# A nanobody loop against a Daphnia peptidylprolyl isomerase

The surface that this nanobody covered on a Daphnia peptidylprolyl isomerase was a hydrophobic pocket, lined with aromatic side chains and rimmed by loops bearing acidic and polar groups. No experimental affinities underlie this account: structures and outcomes alike were predictions.

Target sequence, possibly one domain of the protein: MKNFFKLPFALLFLLIAVKAQEQQLIIEVLYLPTDCPIKSQNLDILTTDYTGTLENGTVFDSSVGGEPFSFTLGVGEVIKGWDMGLLDMCVTERRKLTIPPSLAYGEQGTSDGVIPPNATIIFDVELLGINRP

Starting nanobody: EVQLVESGGGVVQPGGSLRLSCVASRIIAILSNMAWYRQTPGNQRDWLATITSDGTTNYADSVKGRFTVSRDNAKNTVYLQMNSLRPEDTALYYCRDISKDYWGQGTLVTVSS

Predicted complex (target, then binder):
Amino acid sequence: MKNFFKLPFALLFLLIAVKAQEQQLIIEVLYLPTDCPIKSQNLDILTTDYTGTLENGTVFDSSVGGEPFSFTLGVGEVIKGWDMGLLDMCVTERRKLTIPPSLAYGEQGTSDGVIPPNATIIFDVELLGINRP
Amino acid sequence: EVQLVESGGGVVQPGGSLRLSCVASRIIAILSNMAWYRQTPGNQRDWLATITSDGTTNYADSVKGRFTVSRDNAKNTVYLQMNSLRPEDTALYYCRDISKDYWGQGTLVTVSS
């Protein structure tokens, strides 16, 4: 009679899946316009409205009701999750970006503590304009 | 629109020290190749120091040995440590992102007895 207890491969696979999920950028399209003559590409100057929240829903920053934020896409002017998550985007499109710490502020967070260490952060972003130099 | 914020200016006696800081005004913006300048009344802005994103530094002769530029990339912050301050160091101090040609509003340093 054999009395072997084997750890199920499903448990090991579950641990790998959990780790992969924590390091994955998630892009959800909240609104896609029917008319999209150009889409964002690297080196475009994008103008955005956004609201940033922690996983618990705490708002840490928002441009809504104030000055829009402009930056050059794909050159490291912003966190990696933005450079990756705002490609191929139509003017007026809205996206929800769920950004793991490896693509945001990592183990350190921000110096003022607004973003804690190892935080996943969430952005609702509307693309207001594309300026292609 | 202001993209950079300087801080740490103030009044200090000759021979004293100050540390200036430079951060992006938006939390999502990343500092790249950065420089420090200063401006006295009636004069153009003078370059003082440069620091690249990987930490390579260069200095104007007028401040070499007294000023140190440094950065903490984890905190997305650039610093100017100013030692052995003199009355002629009194100026408005600016940081600049060289690649994007962004400037801050400046922080005032006054060196007086």

Residues were numbered sequentially along each chain, without an antibody numbering scheme. The binder's first complementarity-determining region, CDR1, made most of the contacts. Its Ile28 sat among the target's Tyr50, Phe69, Trp82 and Phe123, with Arg26, Ile27, Ala29 and Ile30 on the surrounding surface. Framework residues Ala74 and Lys75 touched the target's Gln108 and Ser111, respectively, and Lys100 of CDR3 lay against target Glu77. Each substitution was made on the best design so far and compared with it.

## 1. I28W

With I28W in CDR1, the design ranked far worse than the start. Isoleucine had rested in the target's aromatic pocket while its backbone hydrogen-bonded to Ile79 and Tyr105. Tryptophan yielded no reliable model of the complex. Its rigid double ring was probably too large for the site, and isoleucine stayed.

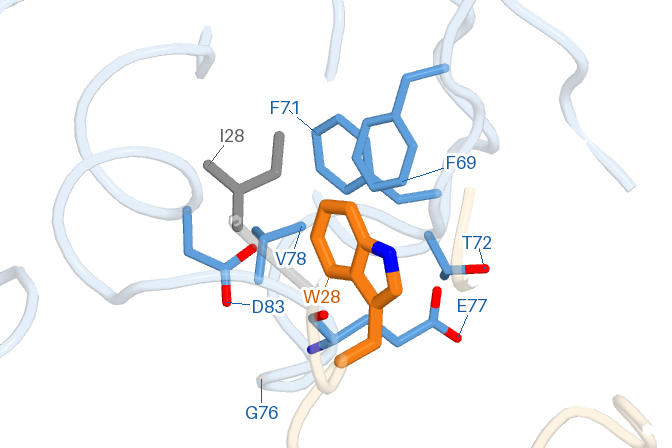
I28W laid onto the earlier design's pose, with the old side chain in gray, the new in orange and target residues, including Phe69, Glu77 and Val78, in blue. These views use one predicted model apiece and draw its polar contacts as dashes; the text goes by what most predictions agree on, which may be fewer bonds.

## 2. I28T

Threonine at the same position, I28T, also ranked far worse, and the binder could not be placed with confidence. Threonine kept isoleucine's branching but was shorter and carried a hydroxyl. It presumably filled less of the pocket and brought a polar group into greasy surroundings.

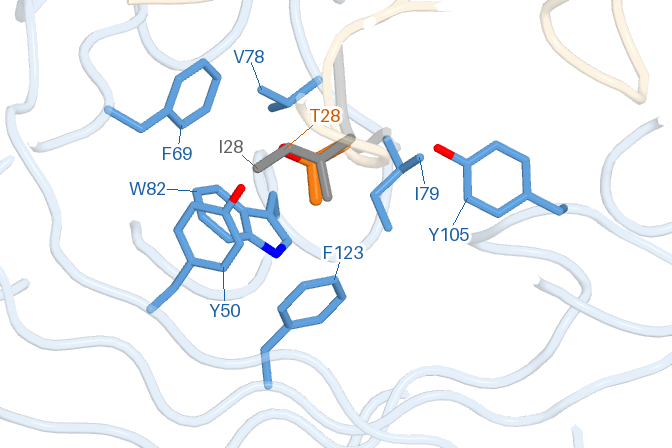
I28T with target residues Tyr50, Phe69, Trp82 and Phe123.

## 3. I30S

The CDR1 substitution I30S ranked far worse than the starting design. Ile30 had covered the target's Glu77, Val78 and Ile79 and shared a main-chain hydrogen bond with Glu77. Serine left the binding geometry uncertain. It could in principle have made the same backbone bond, so the missing hydrophobic bulk was the likelier cause.

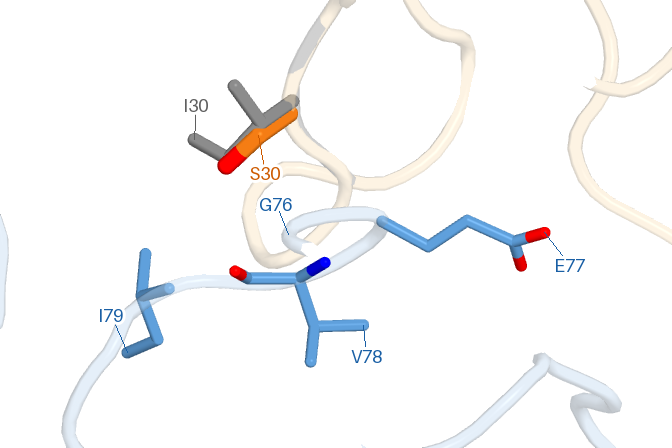
I30S beside the target loop from Gly76 to Ile79.

## 4. R26K

Exchanging one positive residue for another in CDR1, R26K, gave a design that ranked worse. Arg26 had formed a salt bridge with the target's Asp61, hydrogen-bonded to the backbone of Glu67 and leaned on Ser63 and Phe69. No dependable arrangement emerged with lysine. Charge alone seemed insufficient, perhaps because arginine's flat guanidinium group can reach several partners at once.

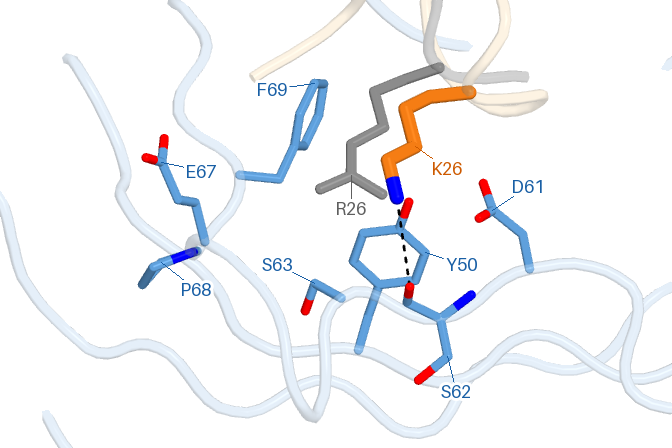
R26K with target residues Asp61, Ser63, Glu67 and Phe69.

## 5. I28M

The I28M design ranked better and became the best design so far. Methionine kept isoleucine's aromatic neighbors and its main-chain bond to target Ile79, and added side-chain contact with Val78 and Ile79, although the backbone bond to Tyr105 disappeared. Elsewhere, binder Arg26 gained a hydrogen bond to target Tyr50, binder Asn76 gained one to Tyr105, and binder Glu1 touched Glu67. The flexible, unbranched side chain probably followed the pocket wall more closely.

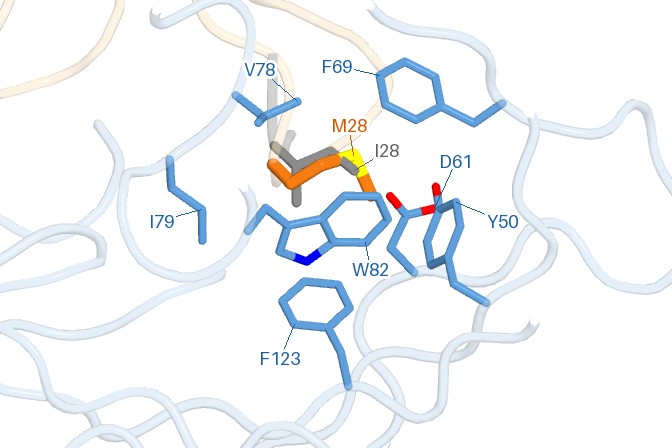
I28M among target residues Tyr50, Phe69, Val78, Ile79, Trp82 and Phe123.

## 6. R26Y

On the Met28 background, R26Y ranked far worse. Arginine had been hydrogen-bonding to the target's Tyr50 and to the backbone at Ser62 and Glu67, while lying against Tyr50, Ser63 and Phe69. The tyrosine variant had no trustworthy placement. A stiff ring with a single hydroxyl probably could not reproduce that network.

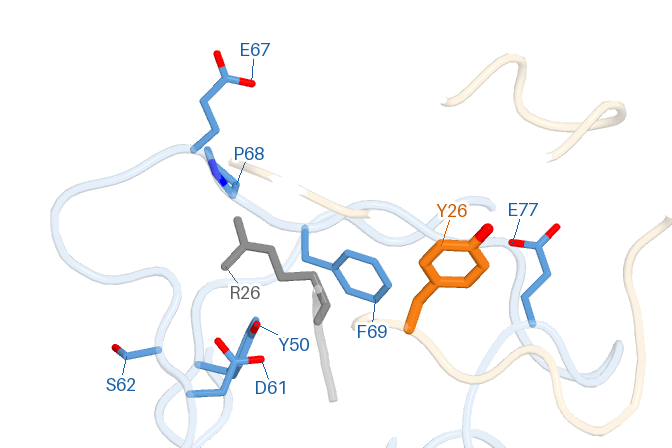
R26Y laid onto the earlier design's pose, near target residues Tyr50, Ser62, Glu67 and Phe69.

## 7. M28Y

Placing tyrosine in the pocket, M28Y, ranked far worse than keeping methionine. Methionine's close fit against the target gave way to an unreliable model. Together with the tryptophan result, this suggested that the pocket, despite its aromatic lining, lacked the shape to admit a large ring.

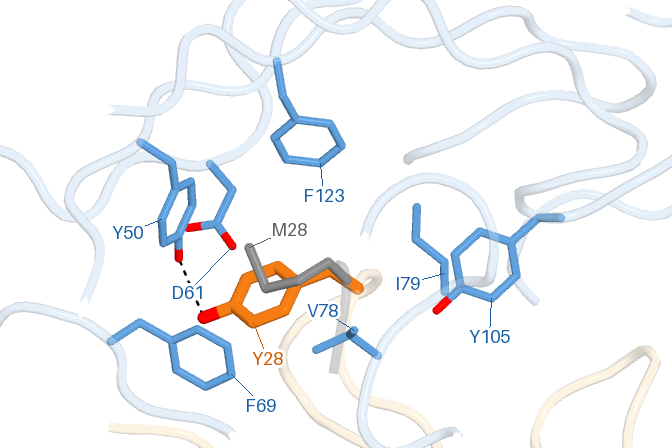
M28Y with target residues Tyr50, Phe69, Ile79 and Phe123.

## 8. M28L

Leucine, introduced by M28L, ranked far worse as well. It retained most of methionine's contacts and made a backbone hydrogen bond to target Tyr105, but its side chain no longer met Ile79. Binder Asn76 lost its hold on Tyr105, while binder Val2 and Ile27 gained contact with Phe69 and Val114, respectively. The forked side chain may have seated the loop differently, though these modest changes did not account for so large a drop.

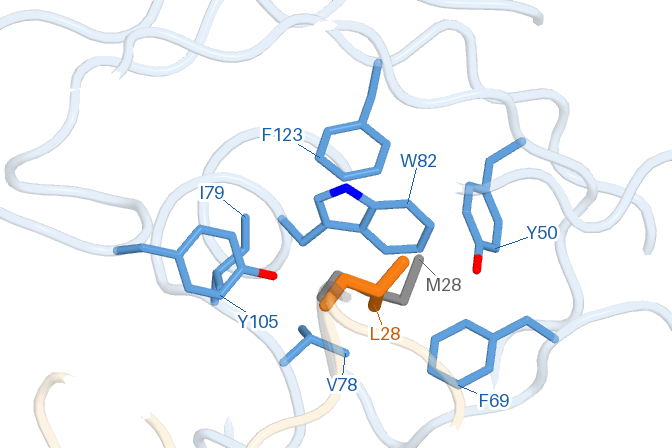
M28L with target residues Tyr50, Val78, Ile79, Trp82 and Tyr105.

## 9. I30P

The I30P design ranked far worse than the best design so far. Isoleucine had bonded through its main chain to target Glu77, whereas the proline variant could not be positioned reliably. Proline has no amide hydrogen to donate and restricts the backbone, and either property could have disrupted that pairing.

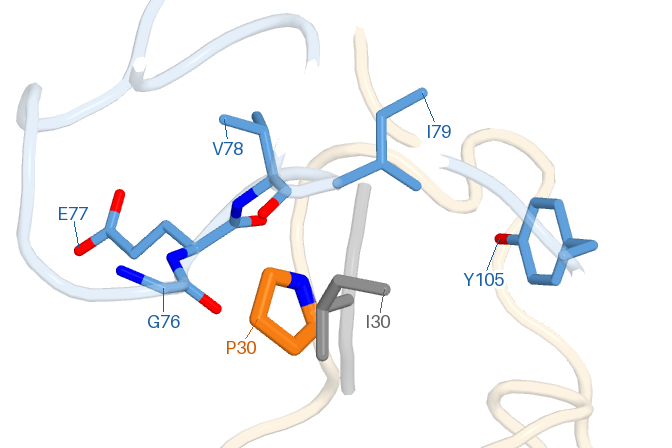
I30P laid onto the earlier design's pose, beside target residues Glu77, Val78 and Ile79.

## 10. R26N

With R26N, the design ranked worse, so arginine remained. Asparagine preserved the hydrogen bond to target Tyr50 and the contact with Phe69, but no longer reached Ser62, Ser63 or Glu67. Binder Ile27 gained contact with Tyr105, while binder Asn76 lost it and Glu1 parted from Glu67. The short amide apparently supplied only part of what arginine offered.

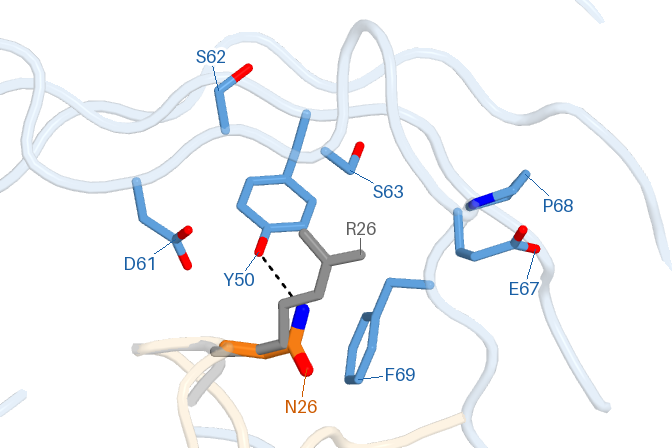
R26N with target residues Tyr50, Ser62, Ser63, Glu67 and Phe69.

## 11. I30V

Shortening the side chain by one carbon, I30V, produced a design that ranked far worse. Valine kept the main-chain bond to target Glu77 and still touched Glu77, Val78 and Ile79, although binder Asn76 lost its hydrogen bond and contact with Tyr105. The local contacts did not explain the penalty; a looser fit against the same neighbors was one possibility.

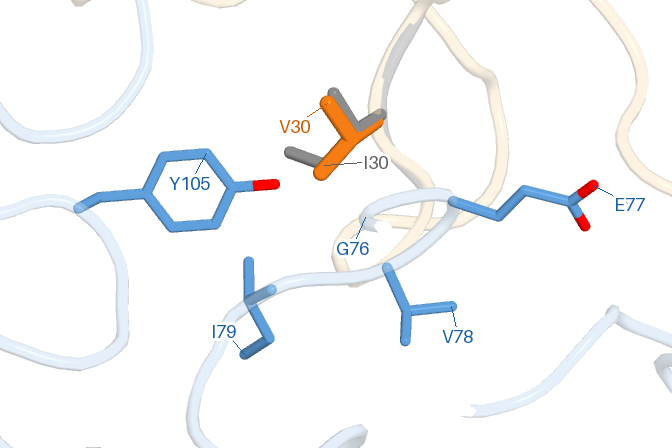
I30V with target residues Glu77, Val78, Ile79 and Tyr105.

## 12. A29Y

The CDR1 substitution A29Y ranked better and was carried forward alongside Met28. Alanine and tyrosine both touched the target's Phe69, but the ring plausibly offered it a broader surface. Binder Lys75 also gained contact with Gln108, while Arg26 gave up its interactions with Ser62 and Ser63. An aromatic ring thus suited this position beside the pocket, unlike those tried within it.

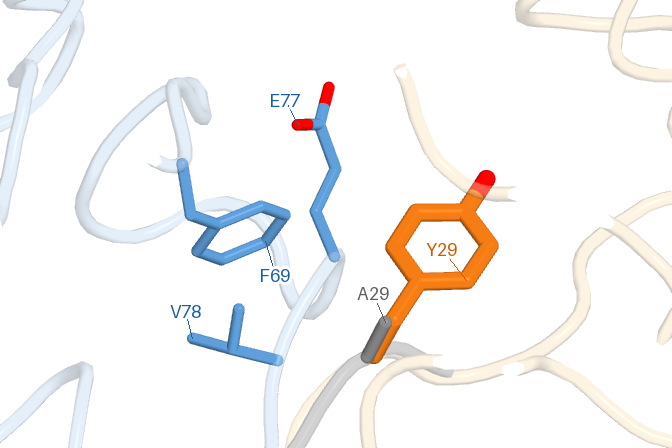
A29Y with target residues Phe69, Glu77 and Val78.

## 13. I27W

Enlarging another CDR1 residue, I27W, ranked far worse. Ile27 had lain against the target's Phe60 and Ile115, with backbone hydrogen bonds to Asp61 and Tyr105. Tryptophan kept those bonds and the Phe60 contact, but traded Ile115 for Asp61 and Thr110. The bulky ring seemed to have exchanged a hydrophobic partner for less suitable polar ones.

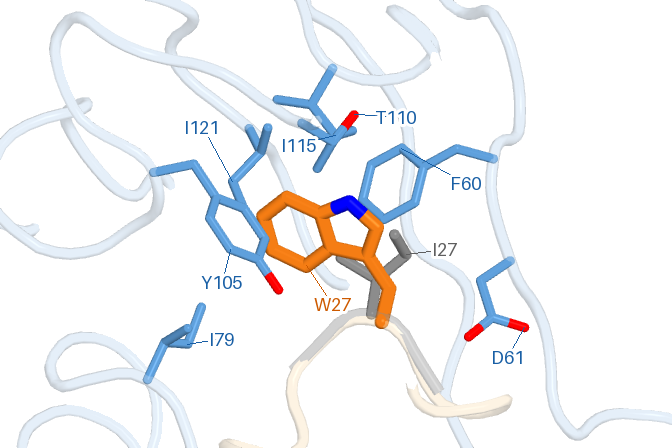
I27W with target residues Phe60, Asp61, Thr110 and Ile115.

## 14. I27V

The smaller residue of I27V ranked better, and this became the best design so far. Valine retained the target's Phe60 and Ile115 as neighbors and now also rested against Tyr105. Its backbone bond to Tyr105 persisted, while that to Asp61 was lost. A compact side chain probably settled more easily here, although the same trimming had been costly at binder position 30.

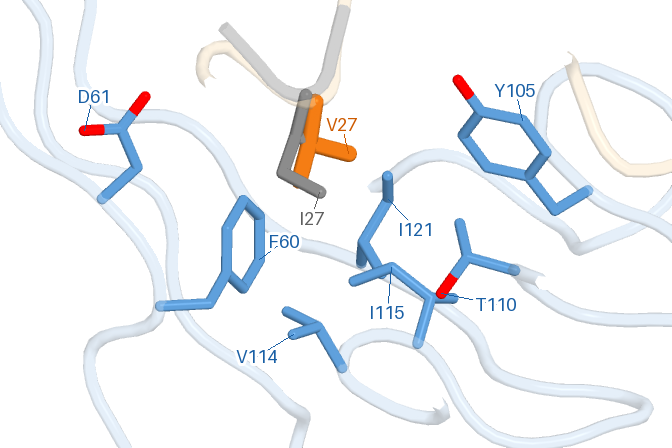
I27V with target residues Phe60, Asp61, Tyr105 and Ile115.

## 15. M28I

Restoring the original pocket residue, M28I, ranked worse in the presence of Val27 and Tyr29. Isoleucine kept the aromatic contacts but lost methionine's side-chain contact with target Val78 and Ile79. Binder Arg26 regained its salt bridge with Asp61 but lost its bond to the Glu67 backbone, and Val27 no longer rested on Tyr105. Methionine's advantage therefore held in the altered loop, probably through fuller occupation of the pocket.

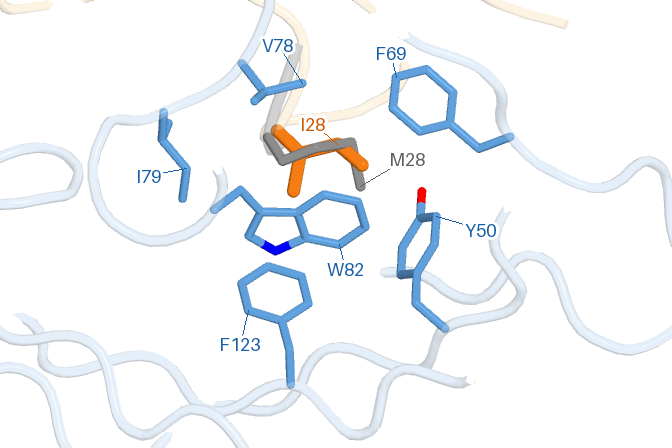
M28I with target residues Tyr50, Phe69, Val78, Ile79 and Trp82.

## 16. N33D

The N33D design ranked about the same and was not adopted. Neither asparagine nor aspartate at this CDR1 position made lasting contact with the target, which probably explained why the added negative charge mattered so little.

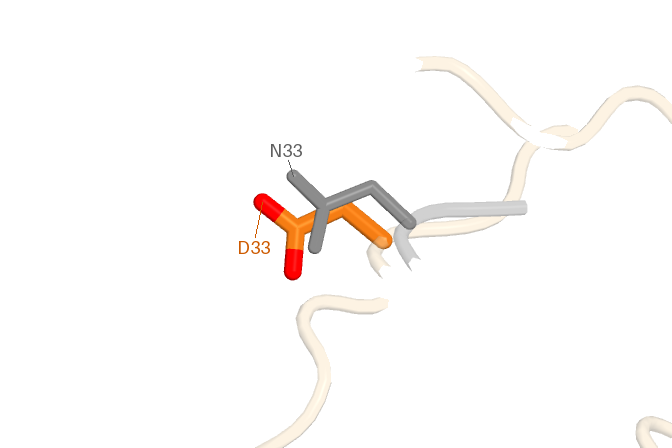
N33D, with no target residue close enough to be drawn.

## 17. M28L

Repeated with Val27 and Tyr29 in place, M28L again ranked far worse. As before, leucine lacked methionine's side-chain contact with target Ile79. Binder Tyr29 also came away from Phe69, and binder Thr77 from Ser111. Arg26 gained a salt bridge to Asp61 and a bond to the Ser62 backbone, evidently without compensating. The pocket appeared to discriminate by shape among side chains of similar size.

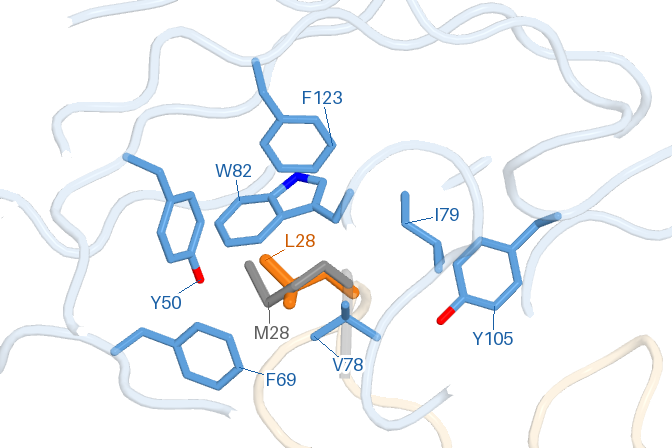
M28L with target residues Tyr50, Phe69, Ile79, Trp82 and Phe123.

## 18. Y29I

With Y29I, the design ranked far worse, and tyrosine was retained. The ring had lain against target Phe69, whereas isoleucine gave no convincing model of the complex. Because alanine had been tolerated, loss of the ring alone was an unlikely explanation. Branching next to the backbone may have crowded the loop.

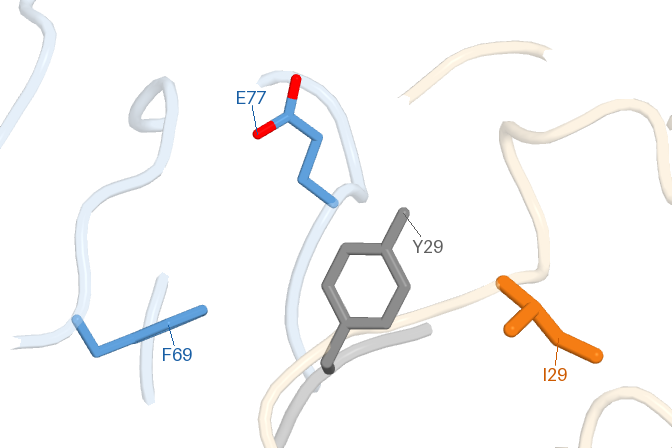
Y29I laid onto the earlier design's pose, near target residues Phe69 and Glu77.

## The resulting nanobody

The best design overall was design 14, which combined I27V, I28M and A29Y. It ranked far better than the start, and its interface was predicted with confidence.

Final sequence: EVQLVESGGGVVQPGGSLRLSCVASRVMYILSNMAWYRQTPGNQRDWLATITSDGTTNYADSVKGRFTVSRDNAKNTVYLQMNSLRPEDTALYYCRDISKDYWGQGTLVTVSS

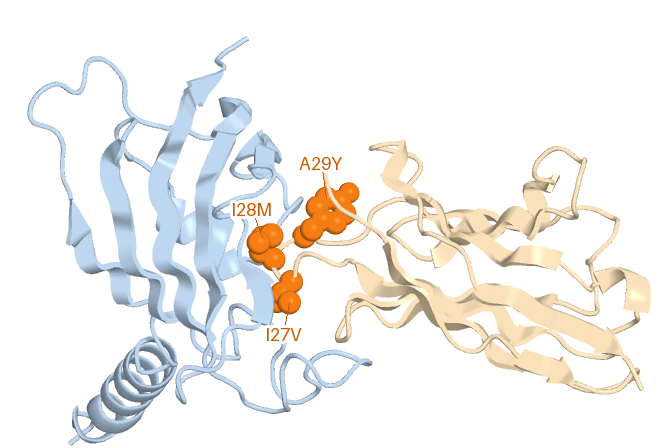
The whole final complex, with the target in pale blue, the binder in pale orange and the side chains that differ from the start as orange spheres.

## What this target wanted from a binder

The predictions favored an interface carried by binder positions 26 to 30. At its center, flexible Met28 met the target's Tyr50, Phe69, Val78, Ile79, Trp82 and Phe123. Position 27 was best served by a small hydrophobic residue, valine, against Phe60, Tyr105 and Ile115, and position 29 by tyrosine against Phe69. Position 30 needed the full isoleucine along the target's Glu77 to Ile79, and position 26 preferred arginine's length and hydrogen-bonding capacity.

Backbone hydrogen bonds from this loop to Glu77, Ile79 and Tyr105 accompanied the fit. At the periphery, framework residues 74 to 77 met the target's Tyr105, Gln108 and Ser111, and binder Lys100 formed a salt bridge with Glu77, though none of these binder positions was varied.

The predictions disfavored tryptophan at 27; large rings, threonine or leucine at 28; isoleucine at 29; serine, proline or valine at 30; and lysine, asparagine or tyrosine at 26. Hydrophobicity alone was a poor guide: each position favored a particular shape, and even conservative substitutions could rank far worse.